# Side-chain substitutions in a minibinder against a phosphohistidine phosphatase

The target was a phosphohistidine phosphatase from Verrucomicrobiota.

Target sequence: MKTLFLIRHAKSSWGNSDLKDEERPLNERGKRDAPSMARRMAENWPNPDKIICSHARRAQETASIMSEFWWKEQLIEINKELYHGTASSILELVSGTTNQFNSLVLVFHNPTITYLSNVLAQLSIPNVPTCGIVILKAKVDTWDQLQPGTCELLDFEYPKKEYPPS

Starting binder sequence: QSSSVEAELEQQLSQAQQALRTASSRLEAAISRLAAALESSSDSSGEEEEEEEFEAIEEVQDALDEFMENAIMVYPFQIKLYFHFLRHQ

The two are predicted to dock like this:
Amino acid sequence: MKTLFLIRHAKSSWGNSDLKDEERPLNERGKRDAPSMARRMAENWPNPDKIICSHARRAQETASIMSEFWWKEQLIEINKELYHGTASSILELVSGTTNQFNSLVLVFHNPTITYLSNVLAQLSIPNVPTCGIVILKAKVDTWDQLQPGTCELLDFEYPKKEYPPS
Amino acid sequence: QSSSVEAELEQQLSQAQQALRTASSRLEAAISRLAAALESSSDSSGEEEEEEEFEAIEEVQDALDEFMENAIMVYPFQIKLYFHFLRHQ
């Protein structure tokens, strides 16, 4: 059984028009949301075994901040396919993951994260907001068995999610 | 085969285009709410009205940012689909 965490990078800045899109950093809200979400994940979920991140600066900054609170000293693999890849190309990337890892994080972008979440677990999520985290249980023994419809949604976390008092 | 790749790309593009339309509608609504808030505040300056203006400005910024991100990401899927069609003419 495998666990997949799909993370949309935190909110980024448009304040410097000289930057290429992949060079845009997080804005102030993104810098508040990323540690808040990482602490929430650390309280409820074990440290993931492997992290793969888009090369875009905003994705790398998100992953770096979350490393401080959730996956600690784990290495973050940078992969450009997560920037503009299709759902199929990202699934090929995931299917190549060694089976000694039972949990995997991908930090990347909309609209592909919303589409991939929906096809993997047969969901109807209209949008994954920035710093949103879709948590999937993959009903497979090996990563190369991952395909559309093989996942179950465990939870969907995002910065403005409201919880009833317990 | 090529037809299943084409169907996936079309579906991803369709969903990206829908996300862009939703972001556009959100931006239009946010701008309208800001305009309304500014019109109200010309008559008074209370703490509640200042909070309403701040929230309206923040929503316009959020909606604009989301619109711009969706707009940038639609183009790569359009290009992938176009070259897929050329390759399989």
């Amino acid at each position: 059984m495998k666990t997949l965490f799909l993370i949309r990078h935190a909110k980024s800045s448009w304040g410097n028009s000289d930057l290429k899109d992949e060079e845009r950093p997080l804005n102030e809200r993104g810098k508040r949301d990323a540690p808040s979400m990482a602490r929430r994940m650390a309280e409820n979920w074990p440290n993931p075994d492997k992290i793969i991140c888009s090369h875009a600066r905003r994705a790398q900054e998100t992953a770096s901040i979350m490393s401080e609170f959730w996956w600690k000293e784990q290495l973050i693999e940078i992969n450009k396919e997560l920037y503009h890849g299709t759902a199929s190309s990202i699934l090929e990337l995931v299917s190549g993951t060694t089976n000694q890892f039972n949990s995997l994080v991908l930090v990347f972008h909309n609209p592909t994260i919303t589409y991939l979440s929906n096809v993997l677990a047969q969901l109807s999520i209209p949008n994954v907001p920035t710093c949103g985290i879709v948590i999937l249980k993959a009903k497979v023994d090996t990563w190369d068995q991952l395909q559309p419809g093989t996942c179950e949604l465990l939870d969907f976390e995002y910065p403005k999610k409201e919880y009833p008092p317990s | 085969q090529s037809s299943s790749v084409e169907a996936e790309l079309e579906q991803q593009l369709s969903q990206a285009q829908q996300a862009l339309r939703t972001a556009s509608s959100r931006l239009e609504a946010a701008i309208s709410r800001l305009a309304a808030a500014l019109e109200s505040s010309s008559d008074s300056s209370g703490e509640e009205e200042e909070e309403e203006e701040f929230e309206a400005i923040e929503e316009v910024q959020d909606a604009l940012d989301e619109f711009m991100e969706n707009a940038i990401m639609v183009y790569p899927f359009q290009i992938k689909l176009y070259f897929h069609f050329l390759r399989h003419q």

All structures and outcomes here were predicted by a model rather than measured, and real binding may differ.

## Trial 1: E69Q

E69Q, in the binder's second helix, made predicted binding far weaker than that of the starting design. The glutamate had formed salt bridges with target R8 and R24, hydrogen-bonded to S12 and rested against W14. With glutamine, the model could no longer place the binder reliably. The side chains are nearly the same size, so the lost negative charge was the likely cause.

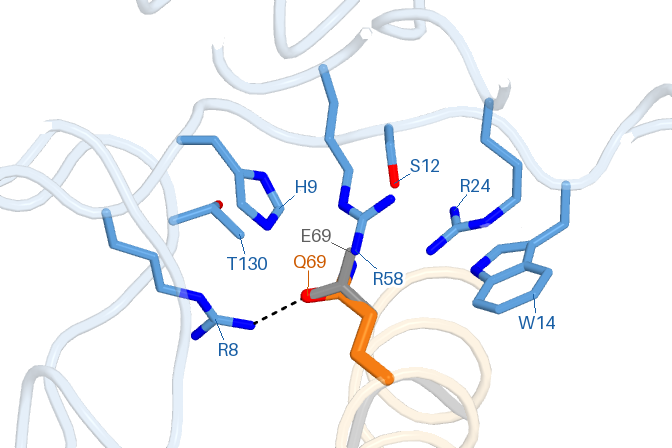
E69Q near target R8, S12, W14 and R24, with the old side chain in gray, the new one in orange and target residues in blue. Here and below, any dashes link polar atoms that lie close in one sampled model; the discussion ignores those that don't recur across predictions.

## Trial 2: M73D

M73D, one turn further along helix 2, was inferior by the score. Methionine had lain against target H84 and P111, whereas aspartate hydrogen-bonded to H84 and touched N110. Helix 1 picked up contacts, but the salt bridges from binder D65 to target K11 and from binder E69 to target R8 disappeared. The new interactions apparently did not repay those losses and the missing nonpolar packing.

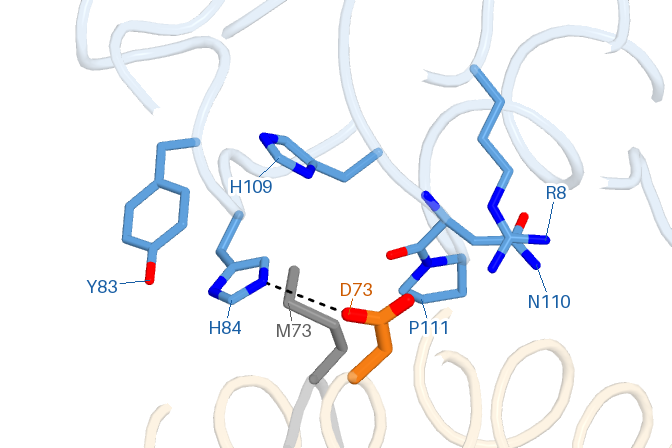
M73D beside target H84, N110 and P111.

## Trial 3: Q12R

Predicted binding was much weaker with Q12R, in helix 1. Glutamine had fitted against target T86, A87 and Y115 and hydrogen-bonded to the A87 backbone. The variant had no dependable binding mode, perhaps because a long, positive side chain suited this uncharged patch poorly.

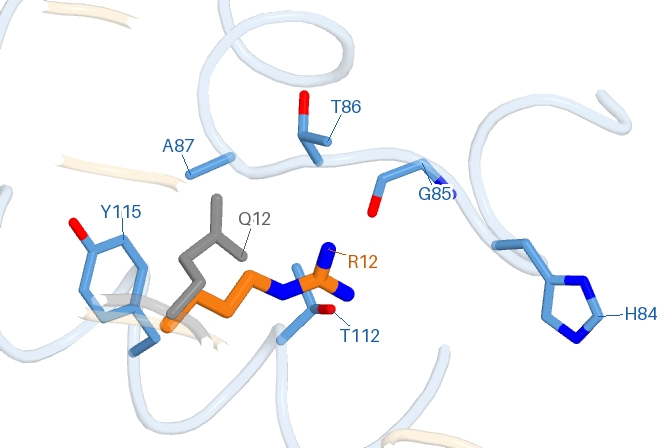
Q12R, overlaid on the earlier design's pose, near target T86, A87 and Y115.

## Trial 4: E69N

The substitution E69N weakened predicted binding. Asparagine made a hydrogen bond to target R24 but gave up the glutamate's salt bridges and its contacts with S12 and W14, again suggesting a need for the charge. The contacts did not explain why the shorter amide cost less than glutamine had.

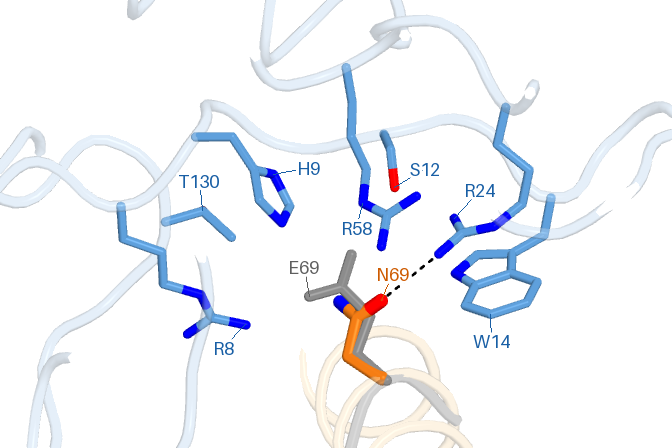
E69N among target R8, S12, W14 and R24.

## Trial 5: E8V

With E8V, early in helix 1, the design was inferior by the score. Glutamate had hydrogen-bonded to both the side chain and the backbone of target S88. Valine, whose side chain cannot make such bonds, only grazed S88 and Y115, and binder F77 lost touch with target T86. This position seemed to need reach and a polar tip.

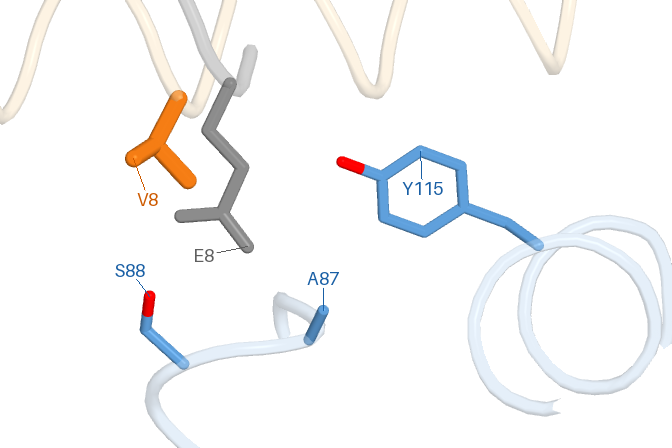
E8V next to target A87, S88 and Y115.

## Trial 6: M68Y

M68Y, in helix 2, gave weaker predicted binding. Tyrosine leaned on target W14 as methionine had, but binder I72 lost its own contact with that tryptophan. The rigid ring may have shared the indole surface less easily than a flexible methionine did.

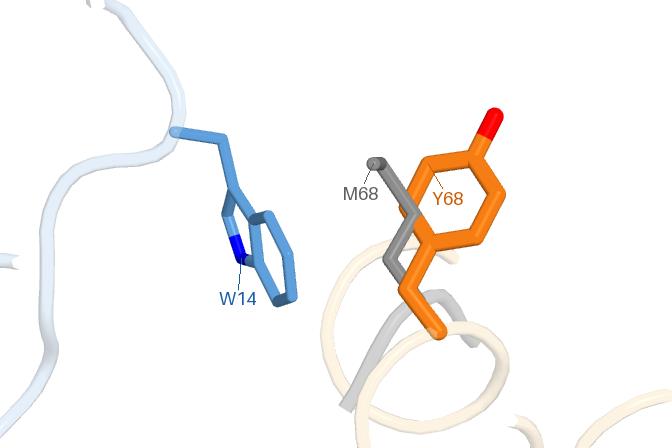
M68Y alongside target W14.

## Trial 7: E66I

By the score, E66I in helix 2 was far inferior. It removed a salt bridge to target R8, and the binder's placement became uncertain. A branched hydrocarbon offers nothing to an arginine's charge, which probably accounted for much of the loss.

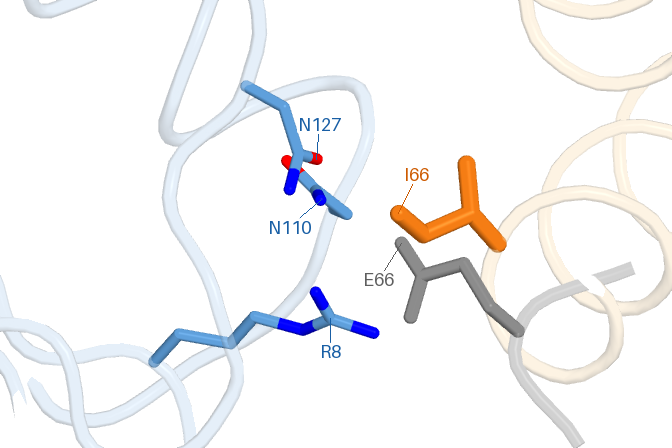
E66I near target R8, N110 and N127.

## Trial 8: E66D

The conservative substitution E66D left predicted binding weaker. Aspartate kept the salt bridge to target R8, so the contacts alone did not explain the drop. Being one methylene shorter, it may have met the arginine with poorer geometry.

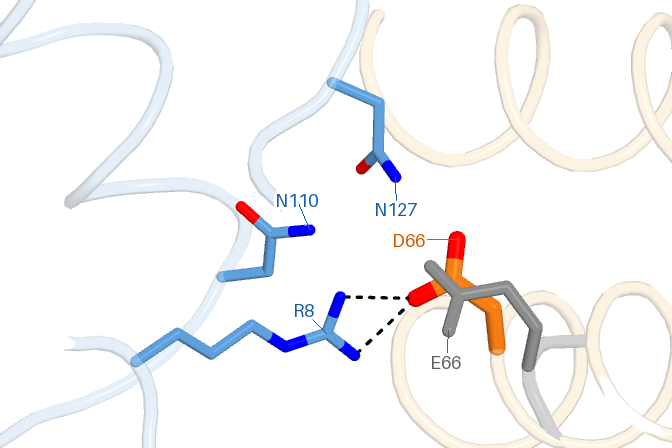
E66D with target R8, N110 and N127.

## Trial 9: K80N

K80N, late in helix 2, proved inferior by the score. Lysine had lain against target T86, while asparagine made no lasting contact. No salt bridge was involved, so the lysine's length plausibly mattered more than its charge.

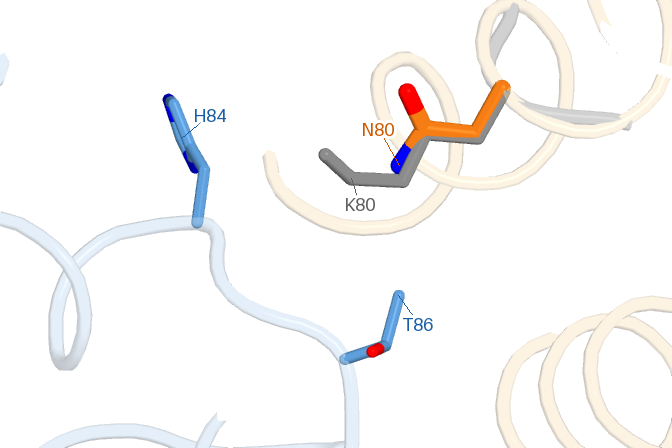
K80N beside target H84 and T86.

## Trial 10: E66R

E66R made predicted binding far weaker. The acid that had paired with target R8 became another arginine, and the model found no convincing arrangement of the complex. Repulsion between like charges may have added to the loss of the salt bridge.

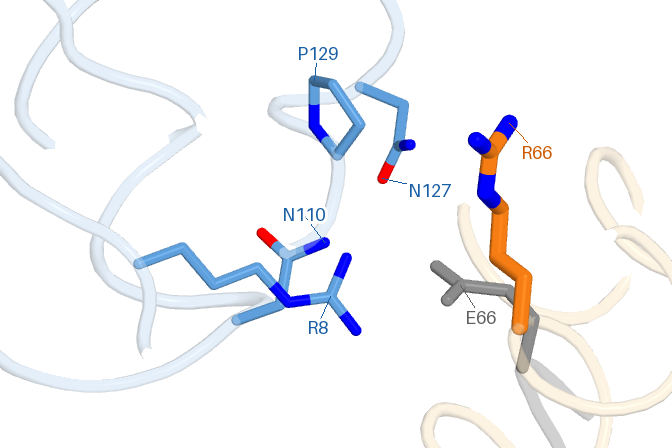
E66R near target R8, N110, N127 and P129.

## Trial 11: E66K

The E66K variant was far inferior by the score. Lysine likewise put a positive charge where glutamate had bridged to target R8, and the binder could not be placed with confidence. That argued against a problem peculiar to arginine's bulky head group.

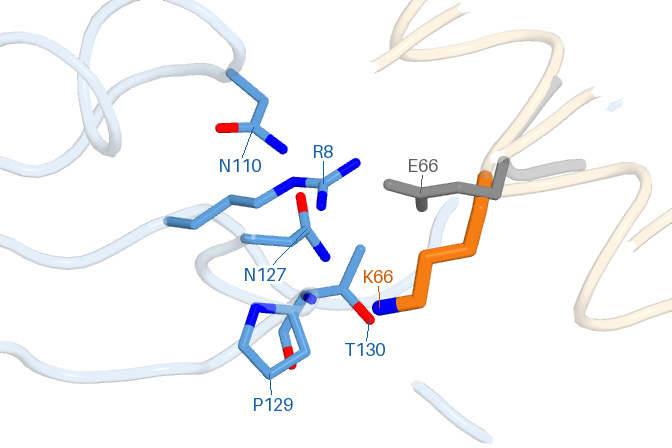
E66K, superimposed on the earlier design's pose, near target R8, N110 and N127.

## Trial 12: E66Q

With E66Q, predicted binding was much weaker than for the starting design, still the best design so far. Glutamine preserved the glutamate's length but could not form its salt bridge with target R8, and no reliable complex emerged. Of the replacements at binder position 66, only aspartate had avoided a large loss, suggesting that negative charge came first and length second.

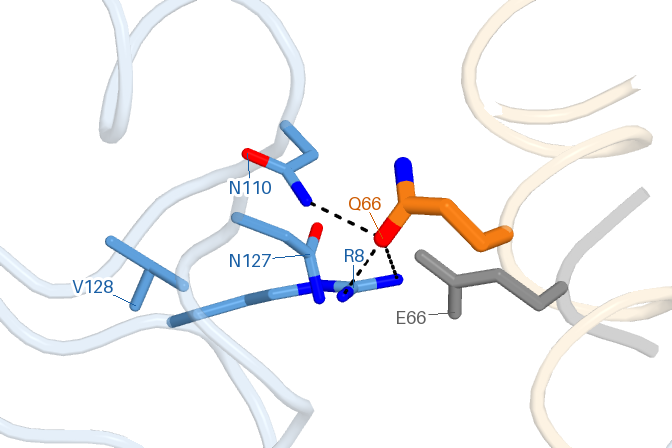
E66Q beside target R8, N110, N127 and V128.

## Trial 13: A19I

A19I, in helix 1, made predicted binding far stronger and was carried forward in the best design so far. Alanine had made no consistent contact, whereas isoleucine reached target P111 and T114. It probably filled a gap against the proline ring and the threonine methyl group.

Contacts on helix 2 changed as well. Binder E69 gained contact with target H9 and R58, and binder N70 hydrogen-bonded to target N110. Meanwhile binder D62 lost its salt bridges to target K11 and K160, and binder D65 stopped packing against K11. Part of the benefit may therefore have come from a reseating of the whole interface.

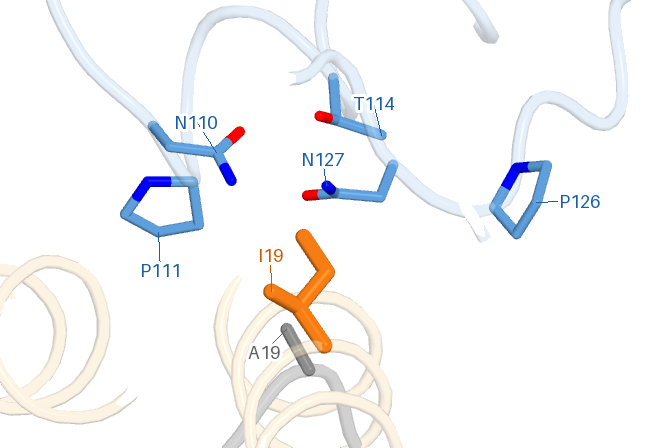
A19I among target N110, P111, T114 and N127.

## Trial 14: E69Q

Made this time on the A19I design, E69Q was inferior by the score. Here the glutamate had formed salt bridges with target R24 and R58 and hydrogen bonds with H9 and S12. Glutamine retained only the packing against W14, although binder L9 gained a contact with target T86. The penalty was smaller than in trial 1, possibly because I19 helped hold the binder in place, but the carboxylate still appeared important.

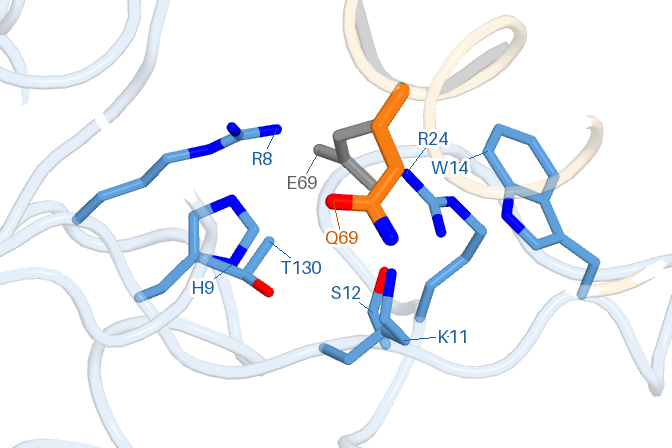
E69Q near target H9, S12, W14 and R24.

## Trial 15: E52R

E52R, in helix 2, left predicted binding essentially unchanged and was not kept. Neither glutamate nor arginine made persistent contact with the target. The same charge reversal that had been so costly at binder position 66 was presumably tolerated here because it lay outside the interface.

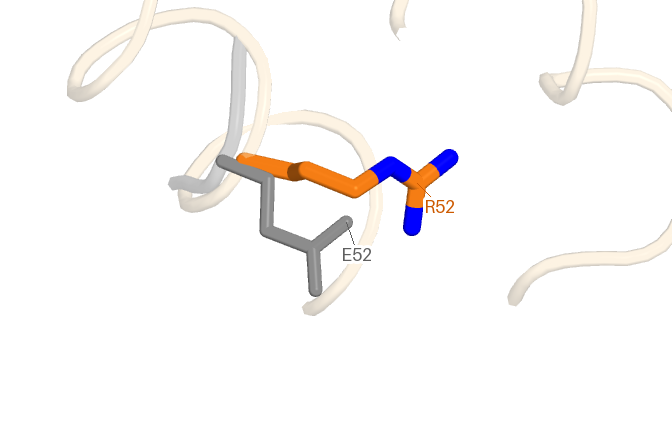
E52R, with no target residue close enough to be drawn.

## Trial 16: Q12I

Adding Q12I to the A19I design gave a variant that was superior by the score, and the substitution was kept. Isoleucine gave up the glutamine's hydrogen bond to the backbone of target A87, stayed against T86 and Y115, and also reached P111. Binder E8 now hydrogen-bonded to that A87 backbone, binder I19 touched target N127, and binder N70 gained a hydrogen bond to target R8. Taken with Q12R, this suggested that the site preferred compact nonpolar bulk to a long polar or positive side chain.

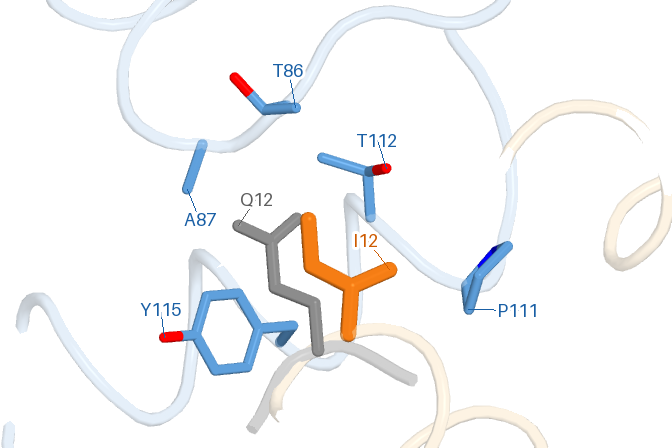
Q12I among target T86, A87, P111 and Y115.

## Q12I+A19I and what the target wants

The best design overall was Q12I+A19I, with far stronger predicted binding than the start and a confidently modelled interface.

Final binder sequence: QSSSVEAELEQILSQAQQILRTASSRLEAAISRLAAALESSSDSSGEEEEEEEFEAIEEVQDALDEFMENAIMVYPFQIKLYFHFLRHQ

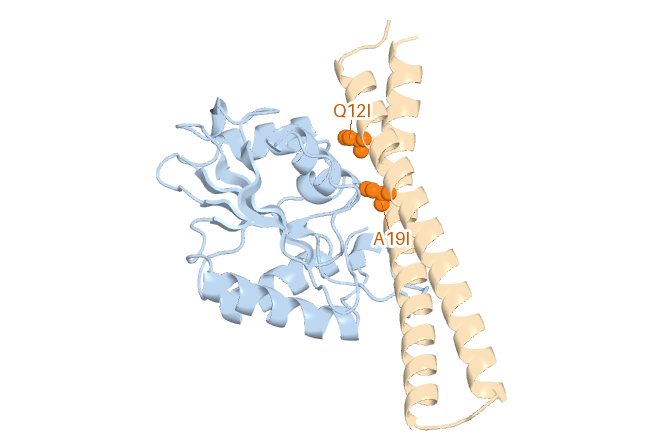
The whole final complex, with the target in pale blue, the binder in pale orange and the Q12I+A19I side chains as orange spheres.

On helix 2, the predictions favored acids facing the target's arginines: binder E66 against target R8, and binder E69 against target R24 and R58. Glutamate was preferred to every replacement tried at either position. On helix 1, they favored isoleucine at positions 12 and 19, covering the target surface formed by T86, P111, T114 and Y115. The largest gain came from enlarging a small residue that had not yet engaged that surface.

Around these anchors, the predictions favored a hydrogen-bonding E8 for target S88, a flexible M68 for target W14, a nonpolar M73 that ended up against target Y83 and H109, and a long K80 that reached target H84. Each of those preferences rested on a single alternative. The changes to avoid, by the same predictions, were neutralizing binder position 66 or 69, shortening the acid or reversing its charge at 66, and placing arginine at 12 or aspartate at 73.